# Substitutions in a minibinder against MraZ

MraZ is a bacterial transcriptional regulator. The target is the following chain, which may represent only part of the protein.

Target sequence: MANFLGEFECRLDSKARIALPAALRKQIPVEAEGRFVINRGFEQHLLLYPLNEWQRVTTEINRLNLFVKKNREFVRYFHRGATELELDSSGRLLLPRRLLDYASIHDSVILLAYAHRIECWDATLYESLLGNEPADFARLAEEIMGGLESPDRDKERFPDFHLPPAPPNSRH

The site is largely helical, with contributions from strands and loops. Its hydrophobic and aromatic residues include F42, Y49, V57, I61, L64, F74, Y77 and F78, and its charged residues include R56, E60, R63, K70, E73 and R117. The binder is a 63-residue miniprotein that meets this surface with two helices.

Starting binder sequence: GFEDMTNAQMDAKIAELEGKLMRLIDAFEKNGGPPEIFKKIMDVIFDLFFLRYLLEENAKAAQ

Predicted structure:
């Protein structure tokens, strides 16, 4: 089970590739074999999973009773847009243009790695969001510190604040 | 964390999280698929996988 840590800045090259920073690559499970799945995130960002972590998620999703309509709808939503990637010989990932457009990623990328996933943000948008949340840092830190002493992980919630929603998708 | 739980505690937590997952999927559908509920669903799914992984590791150690 991956437990990522770090914030990294990198650049999108002219061919829509990013080089994963060495400190982040060292945290990637060997079982992933340099393979990943990327999809749109729940913010205006992308979610990048090592392939073995993605497979763990799909194992749990496959336990859902698909005769229940809402479970089928969730499973379709989960898989929609998911794209497999592989590190090239230079340690770069080619990011799908459609996903870059969704996240408004043009040049500088912030990779925010925590828990079992890596968030990919446009650097300008990311810095803008941090500048607009001065009061929420204390609340987030309190929830994180409280969660560190609890065996119940569902108490480790993100702050309930309004982030920009994902851009409207004409389909659900 | 979960690593400090007994097998009985892990089983109880799995049942609790499975119930929470069903309620979250229901809320997700009823509210038009909001991203914040999707995130909570994903967090519960990862916790379920980790608990089952720990139970499997404990079973191997007992053999």
């Amino acid at each position: 089970m991956a437990n990522f840590l770090g914030e990294f800045e990198c650049r999108l090259d002219s061919k829509a590739r990013i080089a994963l920073p060495a400190a982040l690559r060292k945290q990637i499970p060997v079982e992933a074999e340099g393979r990943f799945v990327i999809n749109r995130g729940f913010e205006q960002h992308l979610l990048l999973y090592p392939l073995n972590e993605w497979q763990r998620v799909t194992t749990e999703i496959n336990r859902l009773n698909l005769f229940v309509k809402k479970n089928r709808e969730f499973v379709r939503y989960f898989h929609r847009g998911a794209t497999e990637l592989e590190l090239d010989s230079s340690g770069r990932l080619l990011l799908p243009r459609r996903l870059l457009d969704y996240a408004s990623i043009h040049d500088s990328v912030i990779l925010l790695a925590y828990a079992h996933r890596i968030e990919c943000w446009d650097a300008t948008l990311y810095e803008s969001l941090l500048g607009n949340e001065p009061a929420d840092f204390a609340r987030l830190a309190e929830e994180i510190m409280g969660g560190l002493e609890s065996p119940d992980r569902d108490k480790e919630r993100f702050p309930d604040f309004h982030l920009p929603p994902a851009p409207p998708n004409s389909r659900h | 964390g979960f690593e400090d739980m007994t097998n009985a505690q892990m089983d109880a937590k799995i049942a609790e999280l499975e119930g929470k997952l069903m309620r979250l999927i229901d809320a997700f559908e009823k509210n038009g698929g909001p991203p914040e509920i999707f995130k909570k669903i994903m967090d519960v799914i990862f916790d379920l996988f980790f608990l089952r992984y720990l139970l499997e590791e404990n079973a191997k150690a007992a053999q």

All structures here are computed rather than measured, and every effect on binding is a judgment drawn from a structure prediction model's rating of the interface. Each round makes substitutions in the parent, the best design so far, and compares the variant with it.

## Round 1: K39I/L48N

With K39I/L48N, computed binding goes down, and the parent stays. In the binder's second helix, K39 rests against target F42 near the like charge of target R117, while L48 lies against target E60. Isoleucine removes that charge and asparagine makes position 48 polar. The variant cannot be placed reliably, so neither substitution can be singled out.

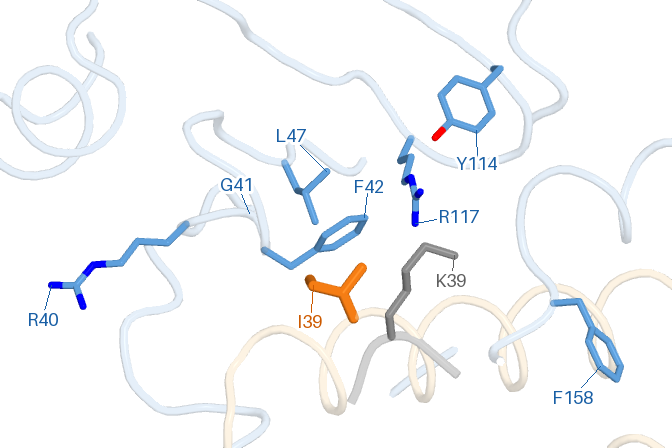
K39I, with the old side chain in gray, the new one in orange, and target residues including F42 and R117 in blue. The close-ups each come from a single predicted structure, whose polar contacts are dashed; the text follows the consensus of the predictions, so the two can differ.

## Round 2: F2D/F28L

F2D/F28L ranks lower and is dropped. Binder F2 sits in a loop without lasting target contact, whereas F28, in the first helix, meets target F74 and Y77. Losing a ring from this aromatic cluster is a plausible cause, but the substitutions come together and the variant's pose is uncertain.

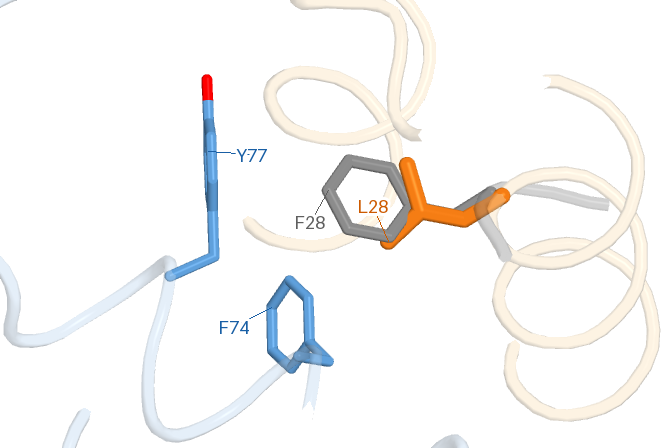
F28L beside target F74 and Y77, with the variant laid onto the parent's pose.

## Round 3: L21K

L21K leaves computed binding about the same and is not kept. The binder's first-helix leucine only grazes target L64, so there may be little packing to lose. No dependable pose shows what the lysine does.

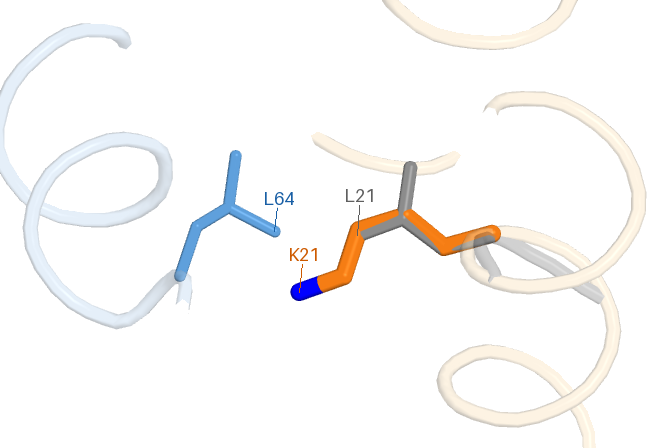
L21K near target L64, with the variant laid onto the parent's pose.

## Round 4: F38N/F46V

The F38N/F46V variant is expected to be a weaker binder and is set aside. On the binder's second helix, F38 nestles among target F42, F74, Y77 and F78, and F46 touches target M1, Y49, V57 and H116. Replacing both rings with smaller groups probably costs hydrophobic packing, although the new pose is unreliable and the two effects cannot be separated.

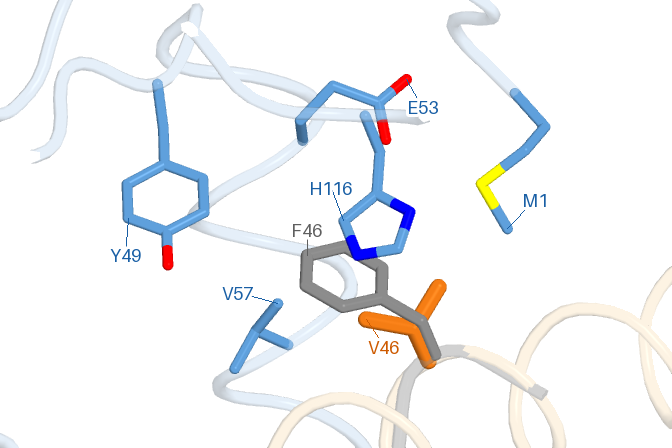
F46V, laid onto the parent's pose, near target M1, Y49, V57 and H116.

## Round 5: E29S

E29S is predicted to bind better and becomes the parent. In the first helix, binder E29 leans on target K70 but sits close to another negative charge, target E73. Serine keeps the K70 contact and hydrogen bonds to E73 as the pose shifts. The likely benefit is that a small hydroxyl group turns a repulsion into a favorable polar contact.

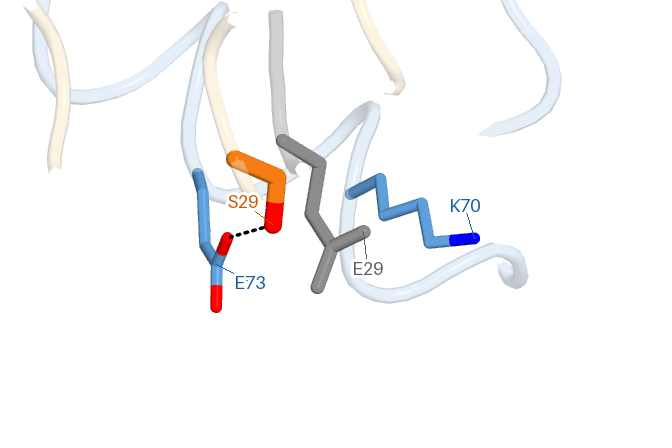
E29S with target K70 and E73.

## Round 6: F46Y

Computed binding goes up with F46Y, which is carried forward. In the parent, binder F46 contacts target Y49, V57 and H116; in a shifted pose, the tyrosine retains V57 and H116. A ring bearing a hydroxyl may suit this partly polar patch, but no new contact appears to explain the gain.

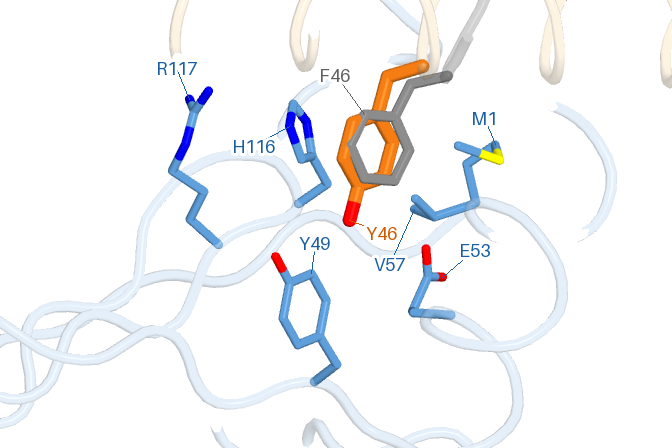
F46Y among target Y49, V57, H116 and R117.

## Round 7: M22D/F49V

M22D/F49V is far superior by the score and becomes the parent. Binder M22, in the first helix, has no stable partner, whereas D22 forms a salt bridge and a backbone hydrogen bond with target K70. In the second helix, binder V49 keeps the phenylalanine's packing against target M1, R56 and E60, but loses its backbone hydrogen bond to E60.

The pose also moves. Binder K39 leaves the like charge of target R117, while binder E18 approaches that of target E60. Binder P35 loses contact with target F42, and binder I45 with target V57. The new charge pair and an easier fit for the smaller side chain could both contribute; this round does not separate them.

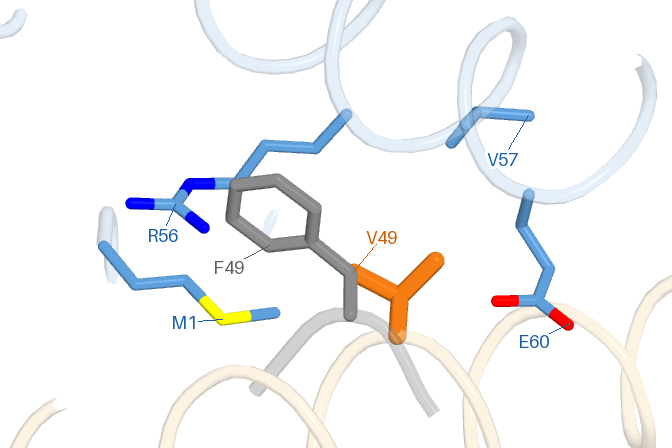
F49V with target M1, R56, V57 and E60.

## Round 8: I45V

I45V ranks about level with the parent, which stays. Shortening this second-helix side chain preserves its contacts with target E60 and I61 but loses target F74. In the shifted pose, binder M42 reaches target F42 and F74, perhaps compensating, and binder D22 loses its backbone hydrogen bond to target K70.

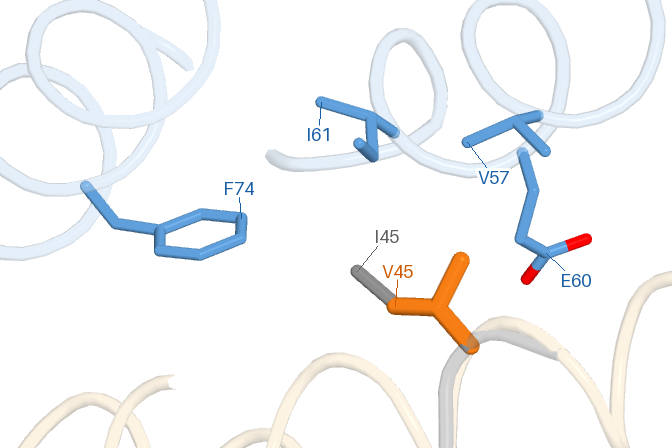
I45V with target V57, E60, I61 and F74.

## Round 9: D26L

Computed binding barely changes with D26L, so it is not retained. Both aspartate and leucine lie against target K70 from the first helix, though the backbone hydrogen bond from binder D22 is lost. With D22 supplying the salt bridge to K70, a charge at position 26 appears dispensable.

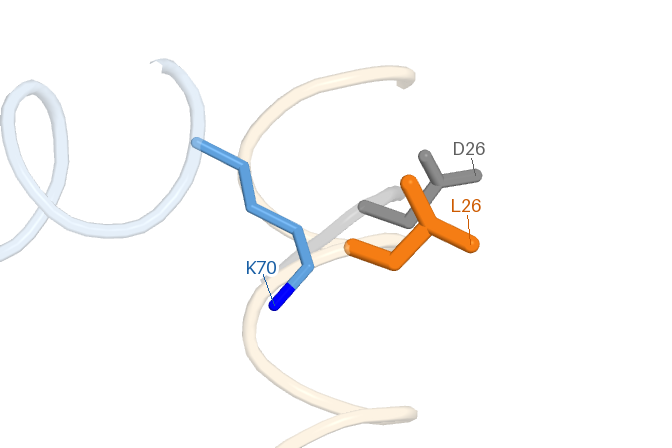
D26L beside target K70.

## Round 10: K20R/L48S

K20R/L48S is comparable by the score, and the parent stands. Binder K20, in the first helix, only brushes target F158, and arginine finds no lasting contact. At binder position 48, serine touches target E60 as leucine does, suggesting that a large hydrophobic group is unnecessary there.

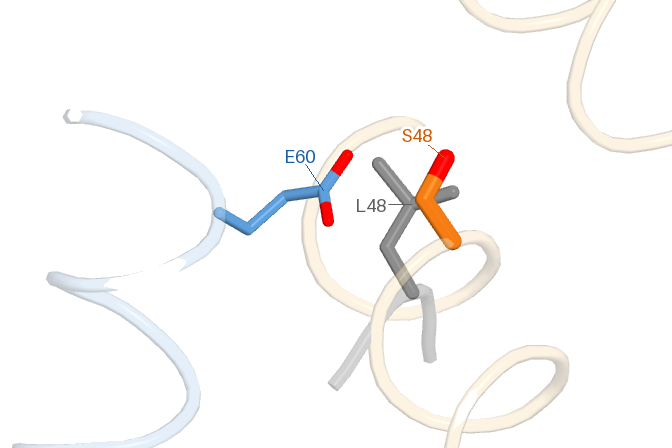
L48S beside target E60.

## Round 11: F28I/D47M

F28I/D47M is predicted to bind worse and is discarded. Binder F28 packs against target F74 and Y77, while isoleucine scarcely reaches F74. Position 47, in the second helix, has no consistent contact before or after. As the pose shifts, binder S29 loses its hydrogen bond to target E73, and binder M42 replaces K39 against target F42. As in round 2, loss of the ring is the likelier cause, but neither round isolates it.

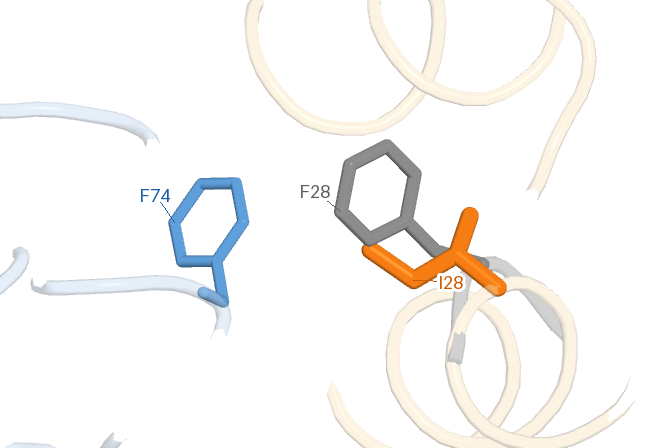
F28I beside target F74, with the parent laid onto the new pose.

## Round 12: V49Y

V49Y is inferior by the score, so valine stays. The binder's new tyrosine touches the same target residues, M1, R56 and E60, and the pose shifts, taking binder E18 away from target E60. These contacts do not explain the decline. One inference, consistent with round 7, is that this spot suits a compact side chain better than an aromatic ring.

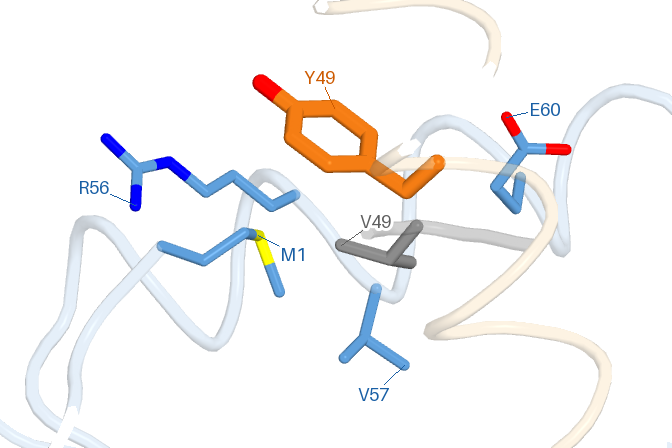
V49Y with target M1, R56, V57 and E60.

## Round 13: I45V/Y46F

I45V/Y46F is expected to bind about as well as the parent and is not adopted. Binder V45 again misses target F74. In the current parent, binder Y46 hydrogen bonds to target Y49 and packs with target Y49, V57, H116 and R117. Phenylalanine, in a shifted pose, gives up the hydrogen bond and H116. The advantage of tyrosine in round 6 may therefore depend on the surrounding sequence and pose.

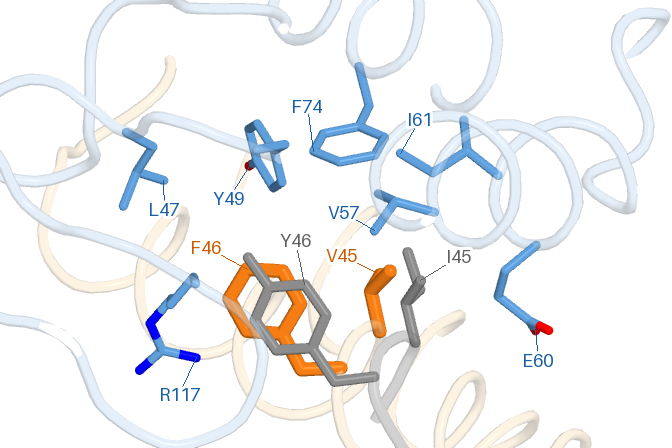
I45V/Y46F with target Y49, V57, E60, I61, F74 and R117.

## Round 14: I41A

With I41A, computed binding holds steady, and the parent is unchanged. Even alanine touches target F74 from this second-helix position. The pose adjusts, with binder D22 losing its backbone hydrogen bond and binder M42 gaining target F42 and F74, which may offset the lost bulk.

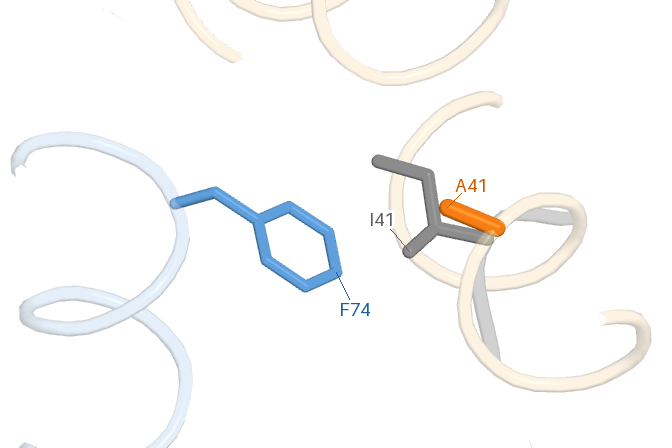
I41A beside target F74.

## Round 15: A59E

A59E ranks about the same and is not carried forward. Neither side chain engages the target steadily from this position late in the second helix, which probably explains why the added charge matters little.

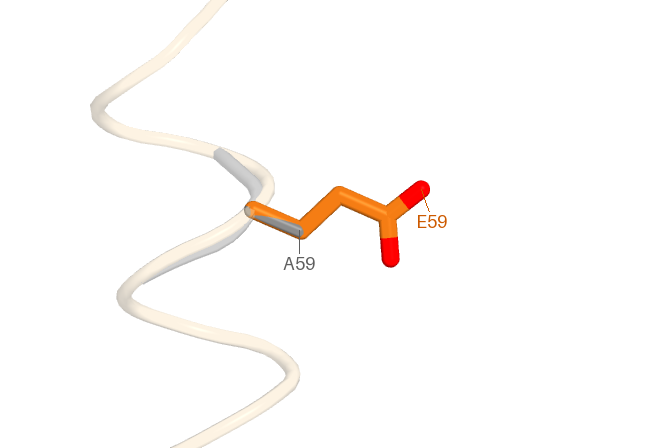
A59E, with the parent laid onto the new pose and no target residue close enough to draw.

## Round 16: A8E/F38Y

The score puts A8E/F38Y on a par with the parent, which remains. Binder position 8, in the first helix, has no regular target partner in either form. Binder Y38 keeps target F42, F74 and Y77 but loses F78 as the pose shifts. Set beside round 4, this suggests that the cluster accepts either aromatic ring.

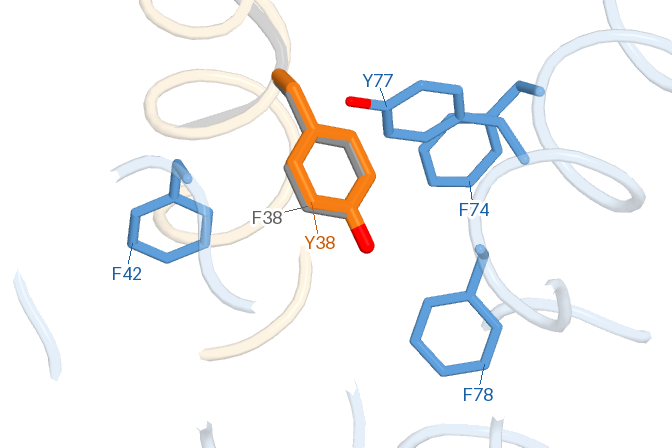
F38Y among target F42, F74, Y77 and F78, with the parent laid onto the new pose.

## Round 17: Y46D

Y46D is predicted to bind about equally well, and tyrosine is kept. Aspartate loses the ring's contacts with target Y49 and V57. It still touches target H116, now with a hydrogen bond, and forms a salt bridge with target R117 and a backbone hydrogen bond with target R171. Polar interactions apparently can stand in for aromatic packing here.

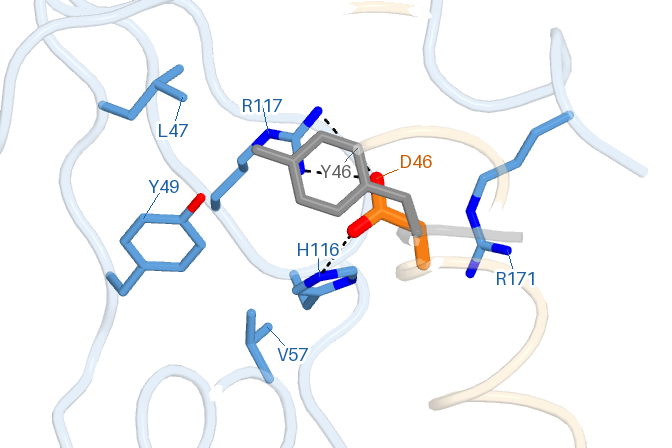
Y46D with target Y49, V57, H116, R117 and R171.

## Round 18: G1L

G1L makes no clear difference to computed binding and is not kept. The binder's first residue lies in a loop without persistent target contact, and the larger side chain gains none.

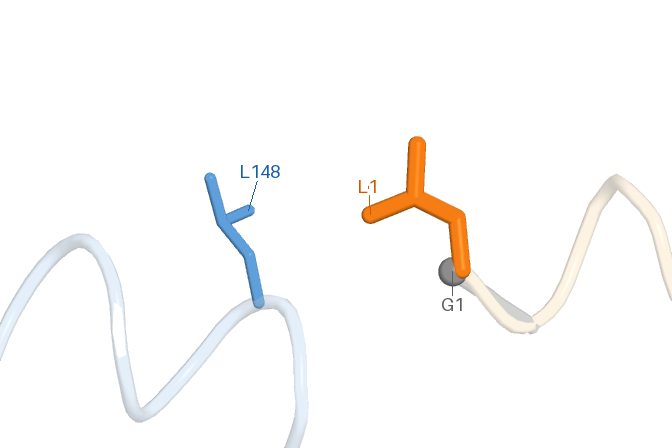
G1L with target L148, with the parent laid onto the new pose.

## The best design and what MraZ asks of a binder

The highest-ranked design is the round 7 variant, carrying M22D/E29S/F46Y/F49V. It is predicted to bind far better than the start, and its interface is modelled with confidence.

Final binder sequence: GFEDMTNAQMDAKIAELEGKLDRLIDAFSKNGGPPEIFKKIMDVIYDLVFLRYLLEENAKAAQ

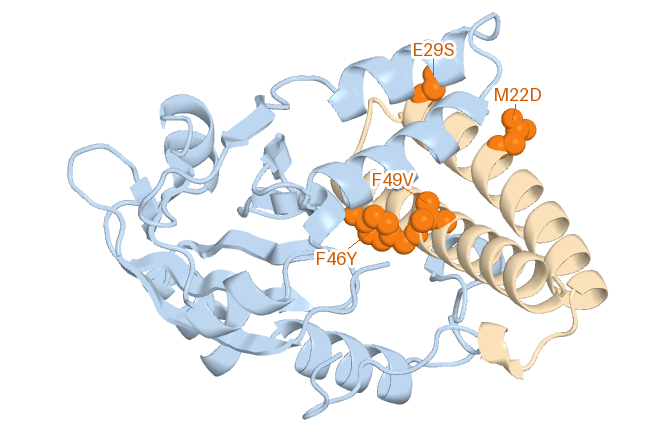
The final complex, with the target in pale blue, the binder in pale orange, and side chains that differ from the start as orange spheres.

The predictions favor a hydrophobic center built around target F74, Y77 and F78. Aromatic rings at binder positions 28 and 38 appear to carry it, although every loss of those rings comes with another substitution. Binder I25 and M42 also pack there but are never varied, while positions 41 and 45 tolerate smaller nonpolar groups.

Around this center, the favored design has an acid at binder position 22 paired with target K70, a small neutral hydrogen-bonding group at 29 facing target E73, and a compact hydrophobic group at 49. Position 46 is more permissive, accepting a ring or an aspartate that engages target H116 and R117. Substitutions away from the interface, as at 1 and 59, offer no predicted gain. The predictions argue against placing a negative charge beside target E73, putting a bulky ring at binder position 49, or stripping the rings from binder positions 28 and 38.